# Fitting a helical minibinder to a GH32 C-terminal domain-containing protein

The surface this binder covers is mostly loops, with a short piece of helix and a bit of strand. It mixes nonpolar side chains with charged ones and offers exposed backbone for hydrogen bonds. It belongs to a GH32 C-terminal domain-containing protein from Clavibacter michiganensis.

Target sequence: YLPDGAGWALRSAPLDALTGREGDARAIPDARIAAATPLADAPRGPSRLRLTLTPDPADPARETRVRLASPEGGTVTVGYDAARRQAFVVRDDDPDGIMPDAYDRPATAPLPDAAPGDTVTLDLVLDDRTIEAFVDGDAAVLTSATVGTLDGASLSVEAVDGTTRVTDASWAPFDVGR

The binder has 66 residues in three helices, with helix 1 lying along the target.

Starting design: MSEKEEERLNHMAMLYVEAFREEYGDWPNREEVHEQVKKVAKKDPDFARFLERVAMAVYEEVERRR

The two are predicted to dock like this:
Amino acid sequence: YLPDGAGWALRSAPLDALTGREGDARAIPDARIAAATPLADAPRGPSRLRLTLTPDPADPARETRVRLASPEGGTVTVGYDAARRQAFVVRDDDPDGIMPDAYDRPATAPLPDAAPGDTVTLDLVLDDRTIEAFVDGDAAVLTSATVGTLDGASLSVEAVDGTTRVTDASWAPFDVGR
Amino acid sequence: MSEKEEERLNHMAMLYVEAFREEYGDWPNREEVHEQVKKVAKKDPDFARFLERVAMAVYEEVERRR
């Protein structure tokens, strides 16, 4: 009921409005993920990271974590928790404790129509200290400012209690004109 | 400062106030806003300016509705 609401305070651009502003995407090779696995480094400046995540039918992961580690330290993780059918963002980027402790808690968005074993797509729009996560297009959208910069981040993916296949992954620099 | 950076700092200030409410059970009152702004200003003066403006707006709106 807060008059300004958290969603009102943070701009969320429609995903299709952003597609025409990408530079040359760099493909990320397909991978089967169990342990934390480095996959790529960000291009400099604003960017769009795309990944398709599929629980391995033989050993389906309970959760998949897409971790962005800043060169300055700190991480932001975008993930999908299959057991709870929800997407989440966790920020571990405030080592100086500028924010109240509850900032460290996961922000979540439900995907109630997801079925076990379903492929989940992530589109992450990164711009310095902001992240917009589009899950299955716009079935769930998680938008956050971050204390730490995501510029120059390195990407790793981790699967929990099983294996996840990463396919159709790419990272493109982004022309953030008007 | 750019329009995009202002938007980011407004959002971060709202995240601050929401995290405060979640942690402490209520929105910050006037004295708490000033105390938190002083704490933040030691580390990030620009963020502190935005925090003060946003948190006071939240405080005033909450008081108006009580």

None of these binders was made or tested, so every structure and binding effect is a prediction. Each mutant is built on and compared with the reference, the best design so far, which is initially the starting design.

## M14I/K43E

M14I/K43E comes out far behind in the prediction. On helix 1, Met14 rests against target Leu2, Asp4 and Ala9, while the branched isoleucine meets target Tyr1, Leu2, Pro3 and Trp8. On helix 2, Lys43 hydrogen-bonds to the backbone of target Asp96, whereas glutamate cannot donate such a bond and finds no lasting partner. The binder shifts, also losing hydrogen bonds to the backbone of target Thr146 and Asp101. Either mutation could be responsible, and neither is kept.

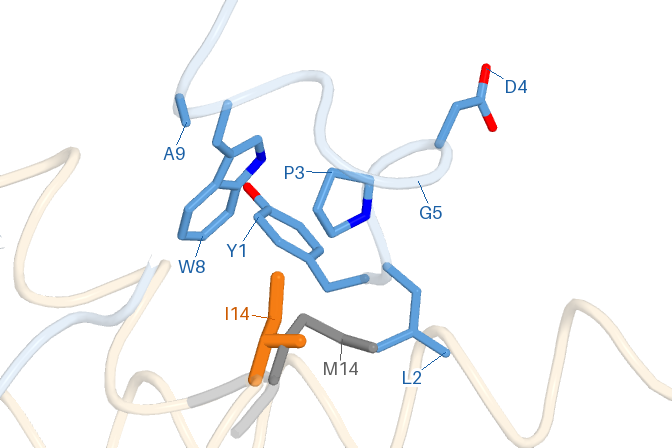
M14I near target Tyr1, Leu2 and Trp8, with the old side chain gray, the new one orange and target residues blue. Here and below, any dashes link polar atoms that lie close in one sampled model; some don't hold up in repeat predictions, and the text doesn't count them.

## H11R/M14K

Predicted affinity falls steeply with H11R/M14K. In the reference, binder His11 nestles against target Leu10, Ser144 and Ala145, and Met14 covers target Leu2 and Ala9. The mutant cannot be placed reliably, perhaps because long, positively charged side chains suit these largely nonpolar surfaces poorly.

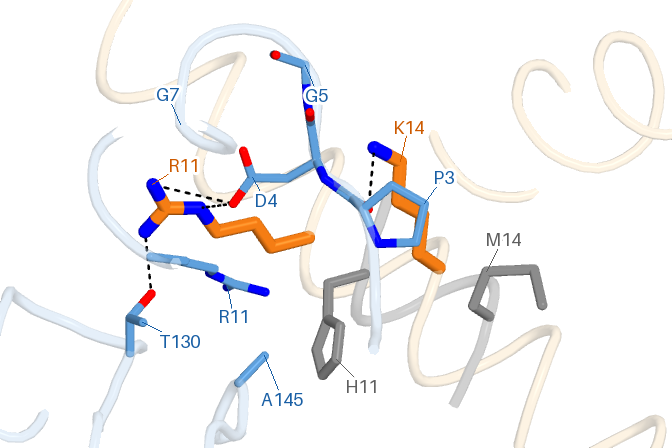
H11R/M14K with target Asp4, Arg11 and Ala145.

## E7P/R8K

E7P/R8K is predicted to destabilize the complex severely. Early in helix 1, Glu7 forms a salt bridge with target Arg11, and Arg8 hydrogen-bonds to the backbone of target Thr146. No dependable binding position emerges for the mutant. Proline removes the negative charge and probably disturbs the helix, while lysine offers fewer hydrogen-bonding options than arginine.

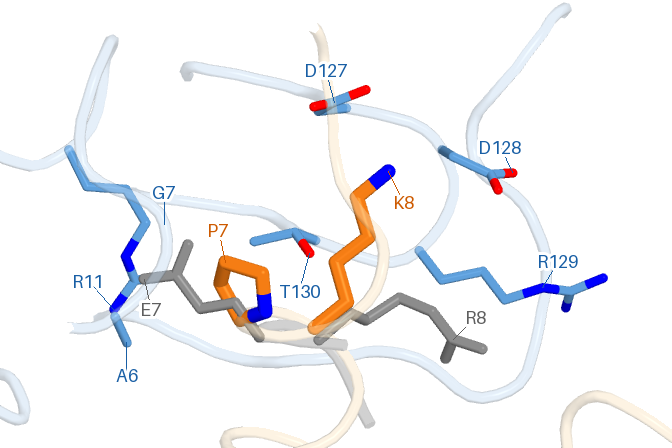
E7P/R8K with target Arg11, Asp127 and Arg129.

## E7K/E22F

E7K/E22F comes out about level in the prediction, so the reference stays. Binder Glu7 and Glu22 give up their salt bridges to target Arg11 and Arg105, and their replacements make little contact. As the binder shifts, its His11 takes over from Arg8 in bonding to the backbone of target Thr146. The rearrangement may compensate, and neither salt bridge appears essential.

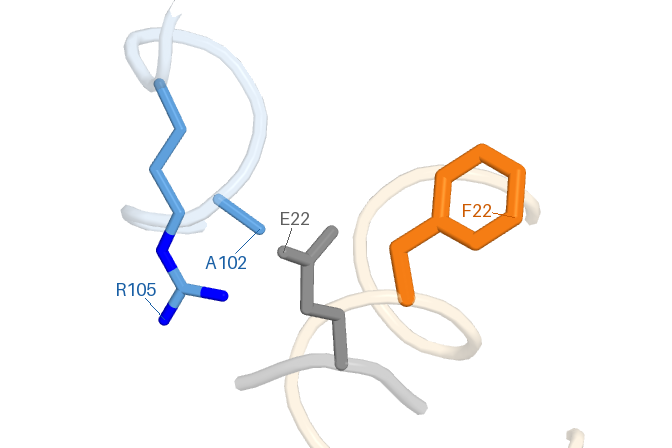
E22F beside target Ala102 and Arg105.

## M14I/E23Q

Predicted affinity rises with M14I/E23Q, which becomes the reference. Binder Ile14 trades methionine's partners for the rings of target Tyr1 and Trp8. Near the end of helix 1, Glu23 bonds to the backbone of target Asp101 but brings two negative charges together. Neutral Gln23 keeps that bond and adds another to the backbone of target Ala102.

Relief of charge repulsion is a plausible explanation. M14I has now appeared in both a loss and a gain, so its own contribution is unclear.

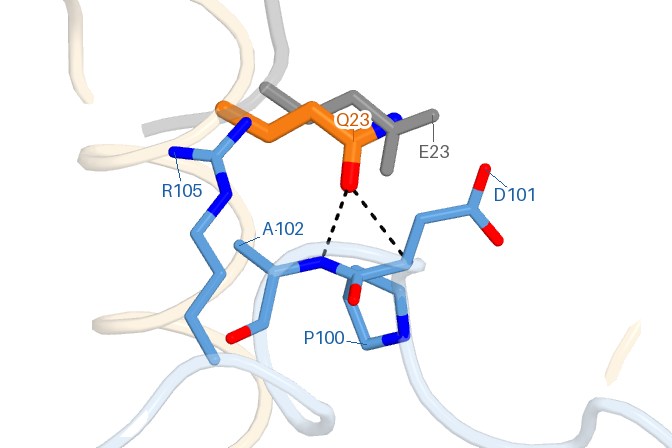
E23Q with target Pro100, Asp101, Ala102 and Arg105.

## E18D/E22D

E18D/E22D lands far behind the new reference in the prediction. Binder position 18 has no steady partner before or after. The shorter Asp22 loses the salt bridge to target Arg105 and only grazes target Ala102. Since losing that bridge is tolerated in E7K/E22F, the contacts hardly explain so large a drop. Aspartate's poor fit within helices may matter more.

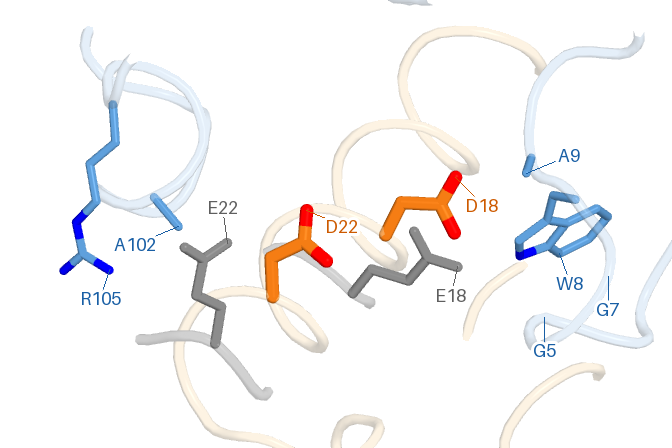
E18D/E22D with target Trp8, Ala102 and Arg105.

## L15V/E22W

Predicted affinity holds roughly steady with L15V/E22W, which is not carried forward. In mid-helix 1, Leu15 touches target Ala145, and after a shift of the binder Val15 also reaches target Met99 and Tyr103. Binder Trp22 lies against target Arg105 in place of the salt bridge. These gains may be offset as binder Met12 leaves target Ala145 and Thr146 and binder Lys4 loses its salt bridge to target Asp127.

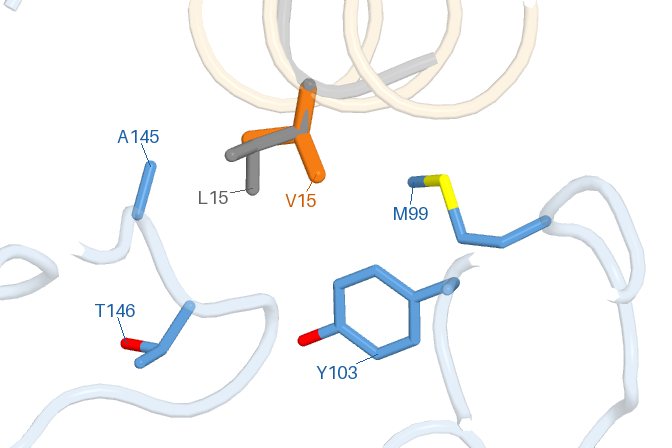
L15V among target Met99, Tyr103 and Ala145, with the old binder laid onto the new pose.

## A57L/R65N

A57L/R65N is predicted to destabilize the complex greatly. Both positions lie on helix 3, where Ala57 merely brushes target Tyr1 and Arg65 brushes target Pro3. The mutant has no reliable placement, which such light contacts do not explain. The bulkier leucine might crowd the target's N-terminus or the binder's own helices.

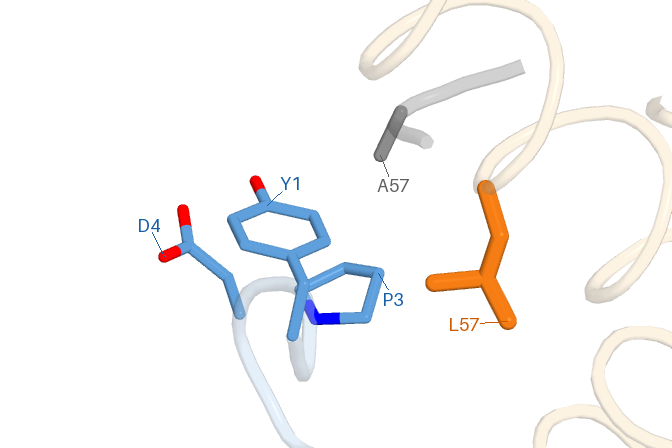
A57L near target Tyr1, Pro3 and Asp4.

## Y16E/K39E

With Y16E/K39E, predicted affinity falls sharply. Binder Tyr16 lays its ring against target Met99 and Pro100, while Lys39 on helix 2 has no steady target partner. Where the mutant would sit is uncertain. Putting a charge against that nonpolar patch seems the likelier cause, though the mutations are not tested separately.

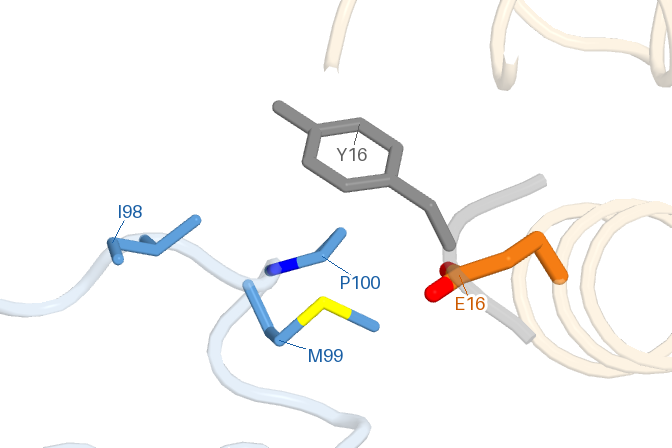
Y16E, laid onto the earlier design's pose, beside target Ile98, Met99 and Pro100.

## L15Y/F20L

The prediction puts L15Y/F20L far behind. Binder Tyr15 keeps leucine's contact with target Ala145 and adds Ser144, and binder Leu20 meets target Pro100 more fully than phenylalanine does. However, the binder shifts, pulling its Lys4, Met12 and Ala19 away from target Asp127, Ala145 and Ala102, respectively. The large ring may be displacing the helix.

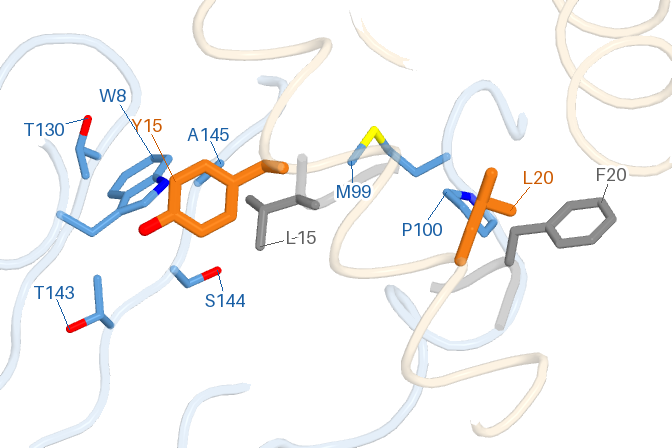
L15Y/F20L with target Pro100, Ser144 and Ala145.

## M12K/E18L

M12K/E18L is predicted to stabilize the complex and becomes the reference, retaining M14I/E23Q. Where binder Glu18 has no steady partner, Leu18 lies against target Tyr1. Binder Lys12 keeps methionine's contacts with target Met99 and Val147, presumably through its hydrocarbon stem, but gives up Ala145 and Thr146.

The binder also resettles. Its His11 bonds to the backbone of target Thr146, its Leu15 reaches that same residue, and its Lys4 loses the salt bridge to target Asp127. New nonpolar contact at position 18 could explain the gain, although this pair alone cannot show it.

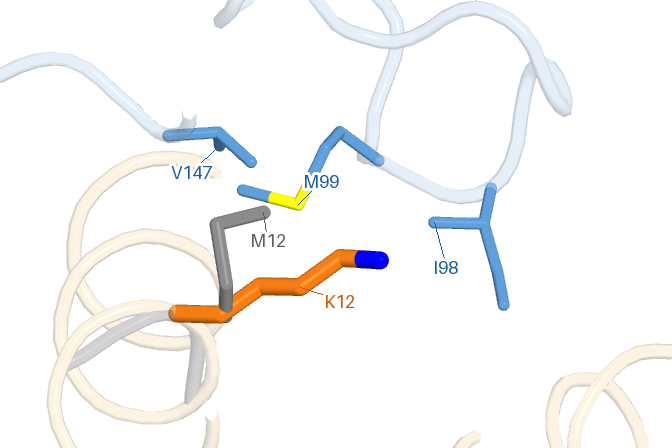
M12K by target Ile98, Met99 and Val147, with the old binder laid onto the new pose.

## A19V/F47Y

A19V/F47Y comes out behind in the prediction. Binder Val19 keeps alanine's contacts with target Pro100 and Tyr103 and adds Ala102, but binder Lys12 loses target Met99. On helix 3, Tyr47 touches target Ile98 just as phenylalanine does. The cost may lie in valine's weaker preference for helices or in placing a hydroxyl in nonpolar surroundings.

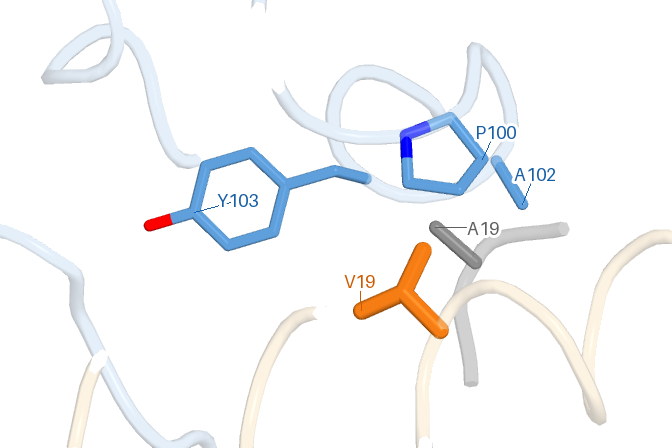
A19V with target Pro100, Ala102 and Tyr103.

## L15F/L18M

Predicted affinity falls a long way with L15F/L18M. Binder Phe15 touches the same target residues as leucine, Ala145 through Val147, while binder position 18 swaps target Tyr1 for Trp8. Binder His11 loses its bond to the backbone of target Thr146. A ring at position 15 may again be too bulky, though leaving target Tyr1 could also hurt.

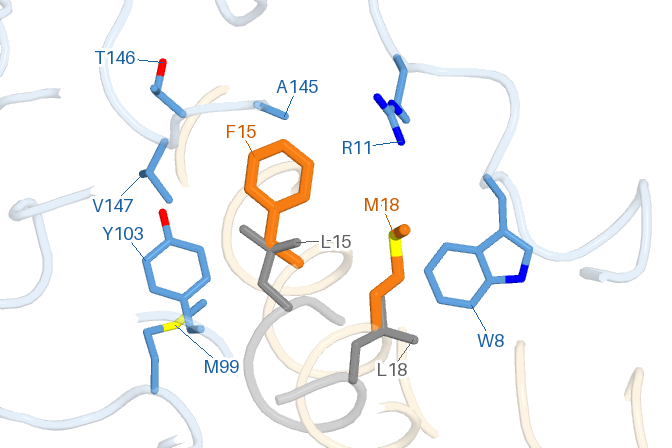
L15F/L18M with target Trp8, Ala145, Thr146 and Val147.

## K12M/Q23E

K12M/Q23E leaves predicted affinity about unchanged, and the reference stands. Both mutations restore starting residues. Binder Met12 covers target Met99 and Val147 as lysine does. Binder Glu23 loses the backbone bond to target Asp101 and again sits near its charge, but keeps the bond to target Ala102 and gains a salt bridge with target Arg105.

This mutant differs from the start only by M14I/E18L, so that pair appears sufficient for most of the predicted gain so far.

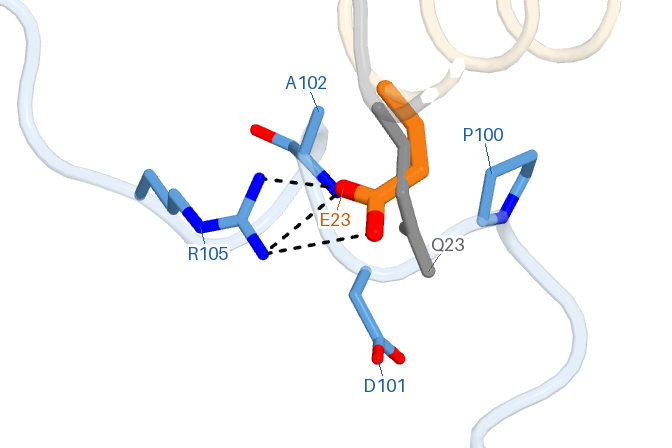
Q23E beside target Asp101, Ala102 and Arg105.

## E22V/Q23L

E22V/Q23L is predicted to destabilize the complex strongly. Binder position 22 moves from target Ala102 to Thr143. Binder Leu23 touches target Pro100, Ala102 and Tyr103, but its side chain cannot make glutamine's hydrogen bonds. Covering the target's backbone without giving it a polar partner is a likely penalty.

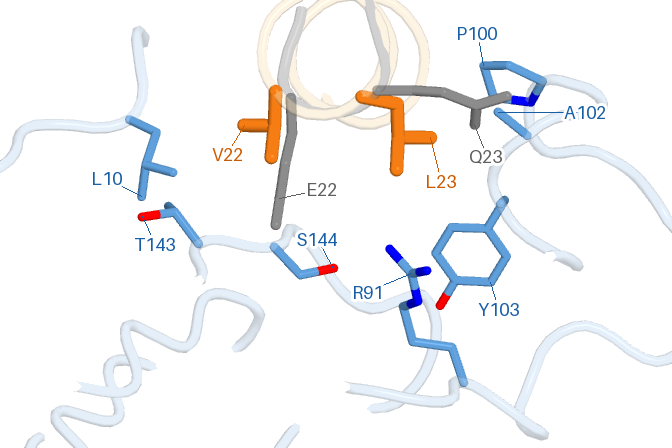
E22V/Q23L near target Pro100, Ala102 and Thr143, with the old binder laid onto the new pose.

## L18P/E22G

L18P/E22G falls far behind in the prediction. It replaces the binder side chains that touch target Tyr1 and Ala102, and no trustworthy arrangement of the complex emerges. Proline interrupts a helix's hydrogen bonds and glycine loosens its backbone, so helix 1 itself probably suffers.

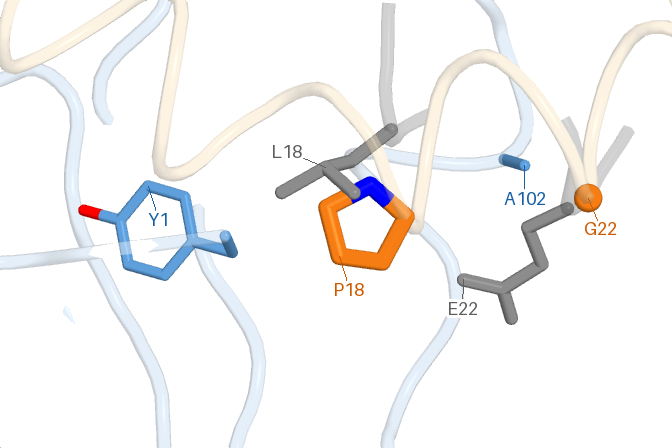
L18P/E22G, laid onto the earlier design's pose, with target Tyr1 and Ala102.

## L15F/F47Y

L15F/F47Y brings a large fall in predicted affinity. The binder sits in a different position, with Phe15 against target Trp8, Ser144 and Ala145 and away from Thr146 and Val147. Binder position 47 loses its hold on target Ile98. Every mutant with a ring at position 15 has fared badly, which suggests a size limit, although each carries a second mutation.

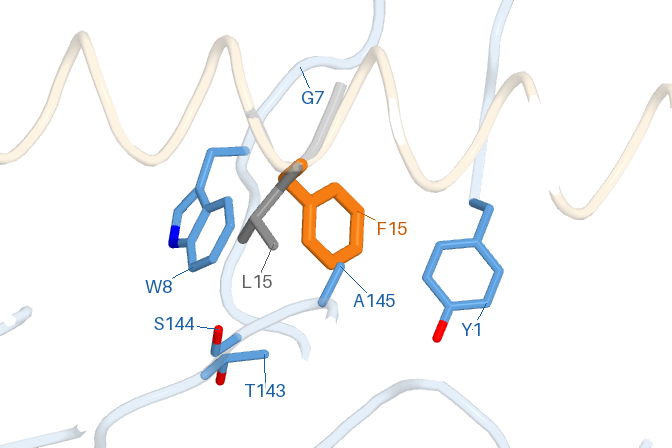
L15F near target Trp8, Ser144 and Ala145, with the old binder laid onto the new pose.

## K12M/I14T

The prediction places K12M/I14T behind the reference. Binder Met12 again preserves the contacts with target Met99 and Val147, but the smaller, more polar Thr14 scarcely reaches target Tyr1, which isoleucine rests against. Because K12M is tolerated alongside Q23E, I14T is the more likely cause.

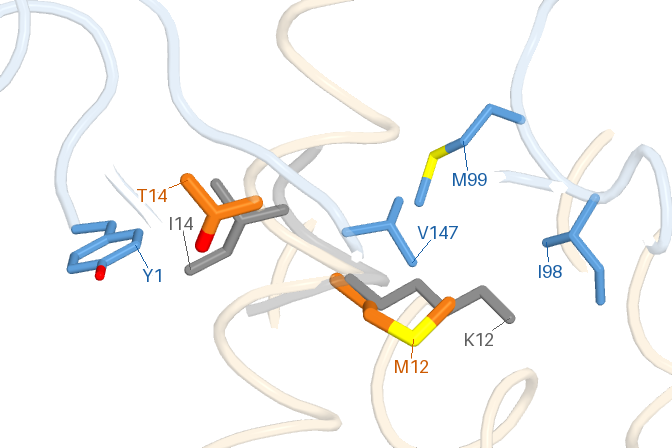
K12M/I14T with target Tyr1, Met99 and Val147.

## The final design: M12K/M14I/E18L/E23Q

The best design combines M14I/E23Q with M12K/E18L and comes out far ahead of the start in the prediction, with a confidently modelled interface.

Final sequence: MSEKEEERLNHKAILYVLAFREQYGDWPNREEVHEQVKKVAKKDPDFARFLERVAMAVYEEVERRR

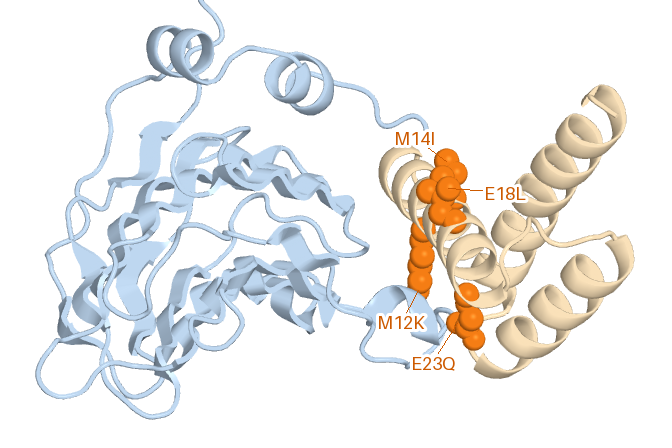
The whole final complex, with the target pale blue, the binder pale orange and the side chains that differ from the start as orange spheres.

## What this target wants from a binder

The predictions favor an intact helix 1 with a nonpolar center. Binder Ile14 and Leu18 meet target Tyr1, and binder Leu15 covers target Ala145 through Val147. The ring of binder Tyr16 lies on target Met99 and Pro100, and the small Ala19 fits against target Pro100 and Tyr103. Position 12 takes a long, flexible side chain, either lysine or methionine. From the other helices, Val40, Lys43 and Phe47 gather around target Ile98.

Around that center, the predictions favor polar side chains that bond to the target's backbone: binder His11 to Thr146, binder Gln23 to Asp101 and Ala102, and binder Lys43 to Asp96. Glutamate also appears acceptable at position 23, while the salt bridges from positions 4, 7 and 22 seem dispensable.

Because the mutations come in pairs, the warnings are inferences. The predictions argue against aromatic rings at position 15, polar or charged replacements at 14 and 16, a nonpolar side chain at 23, and proline, glycine or aspartate within helix 1.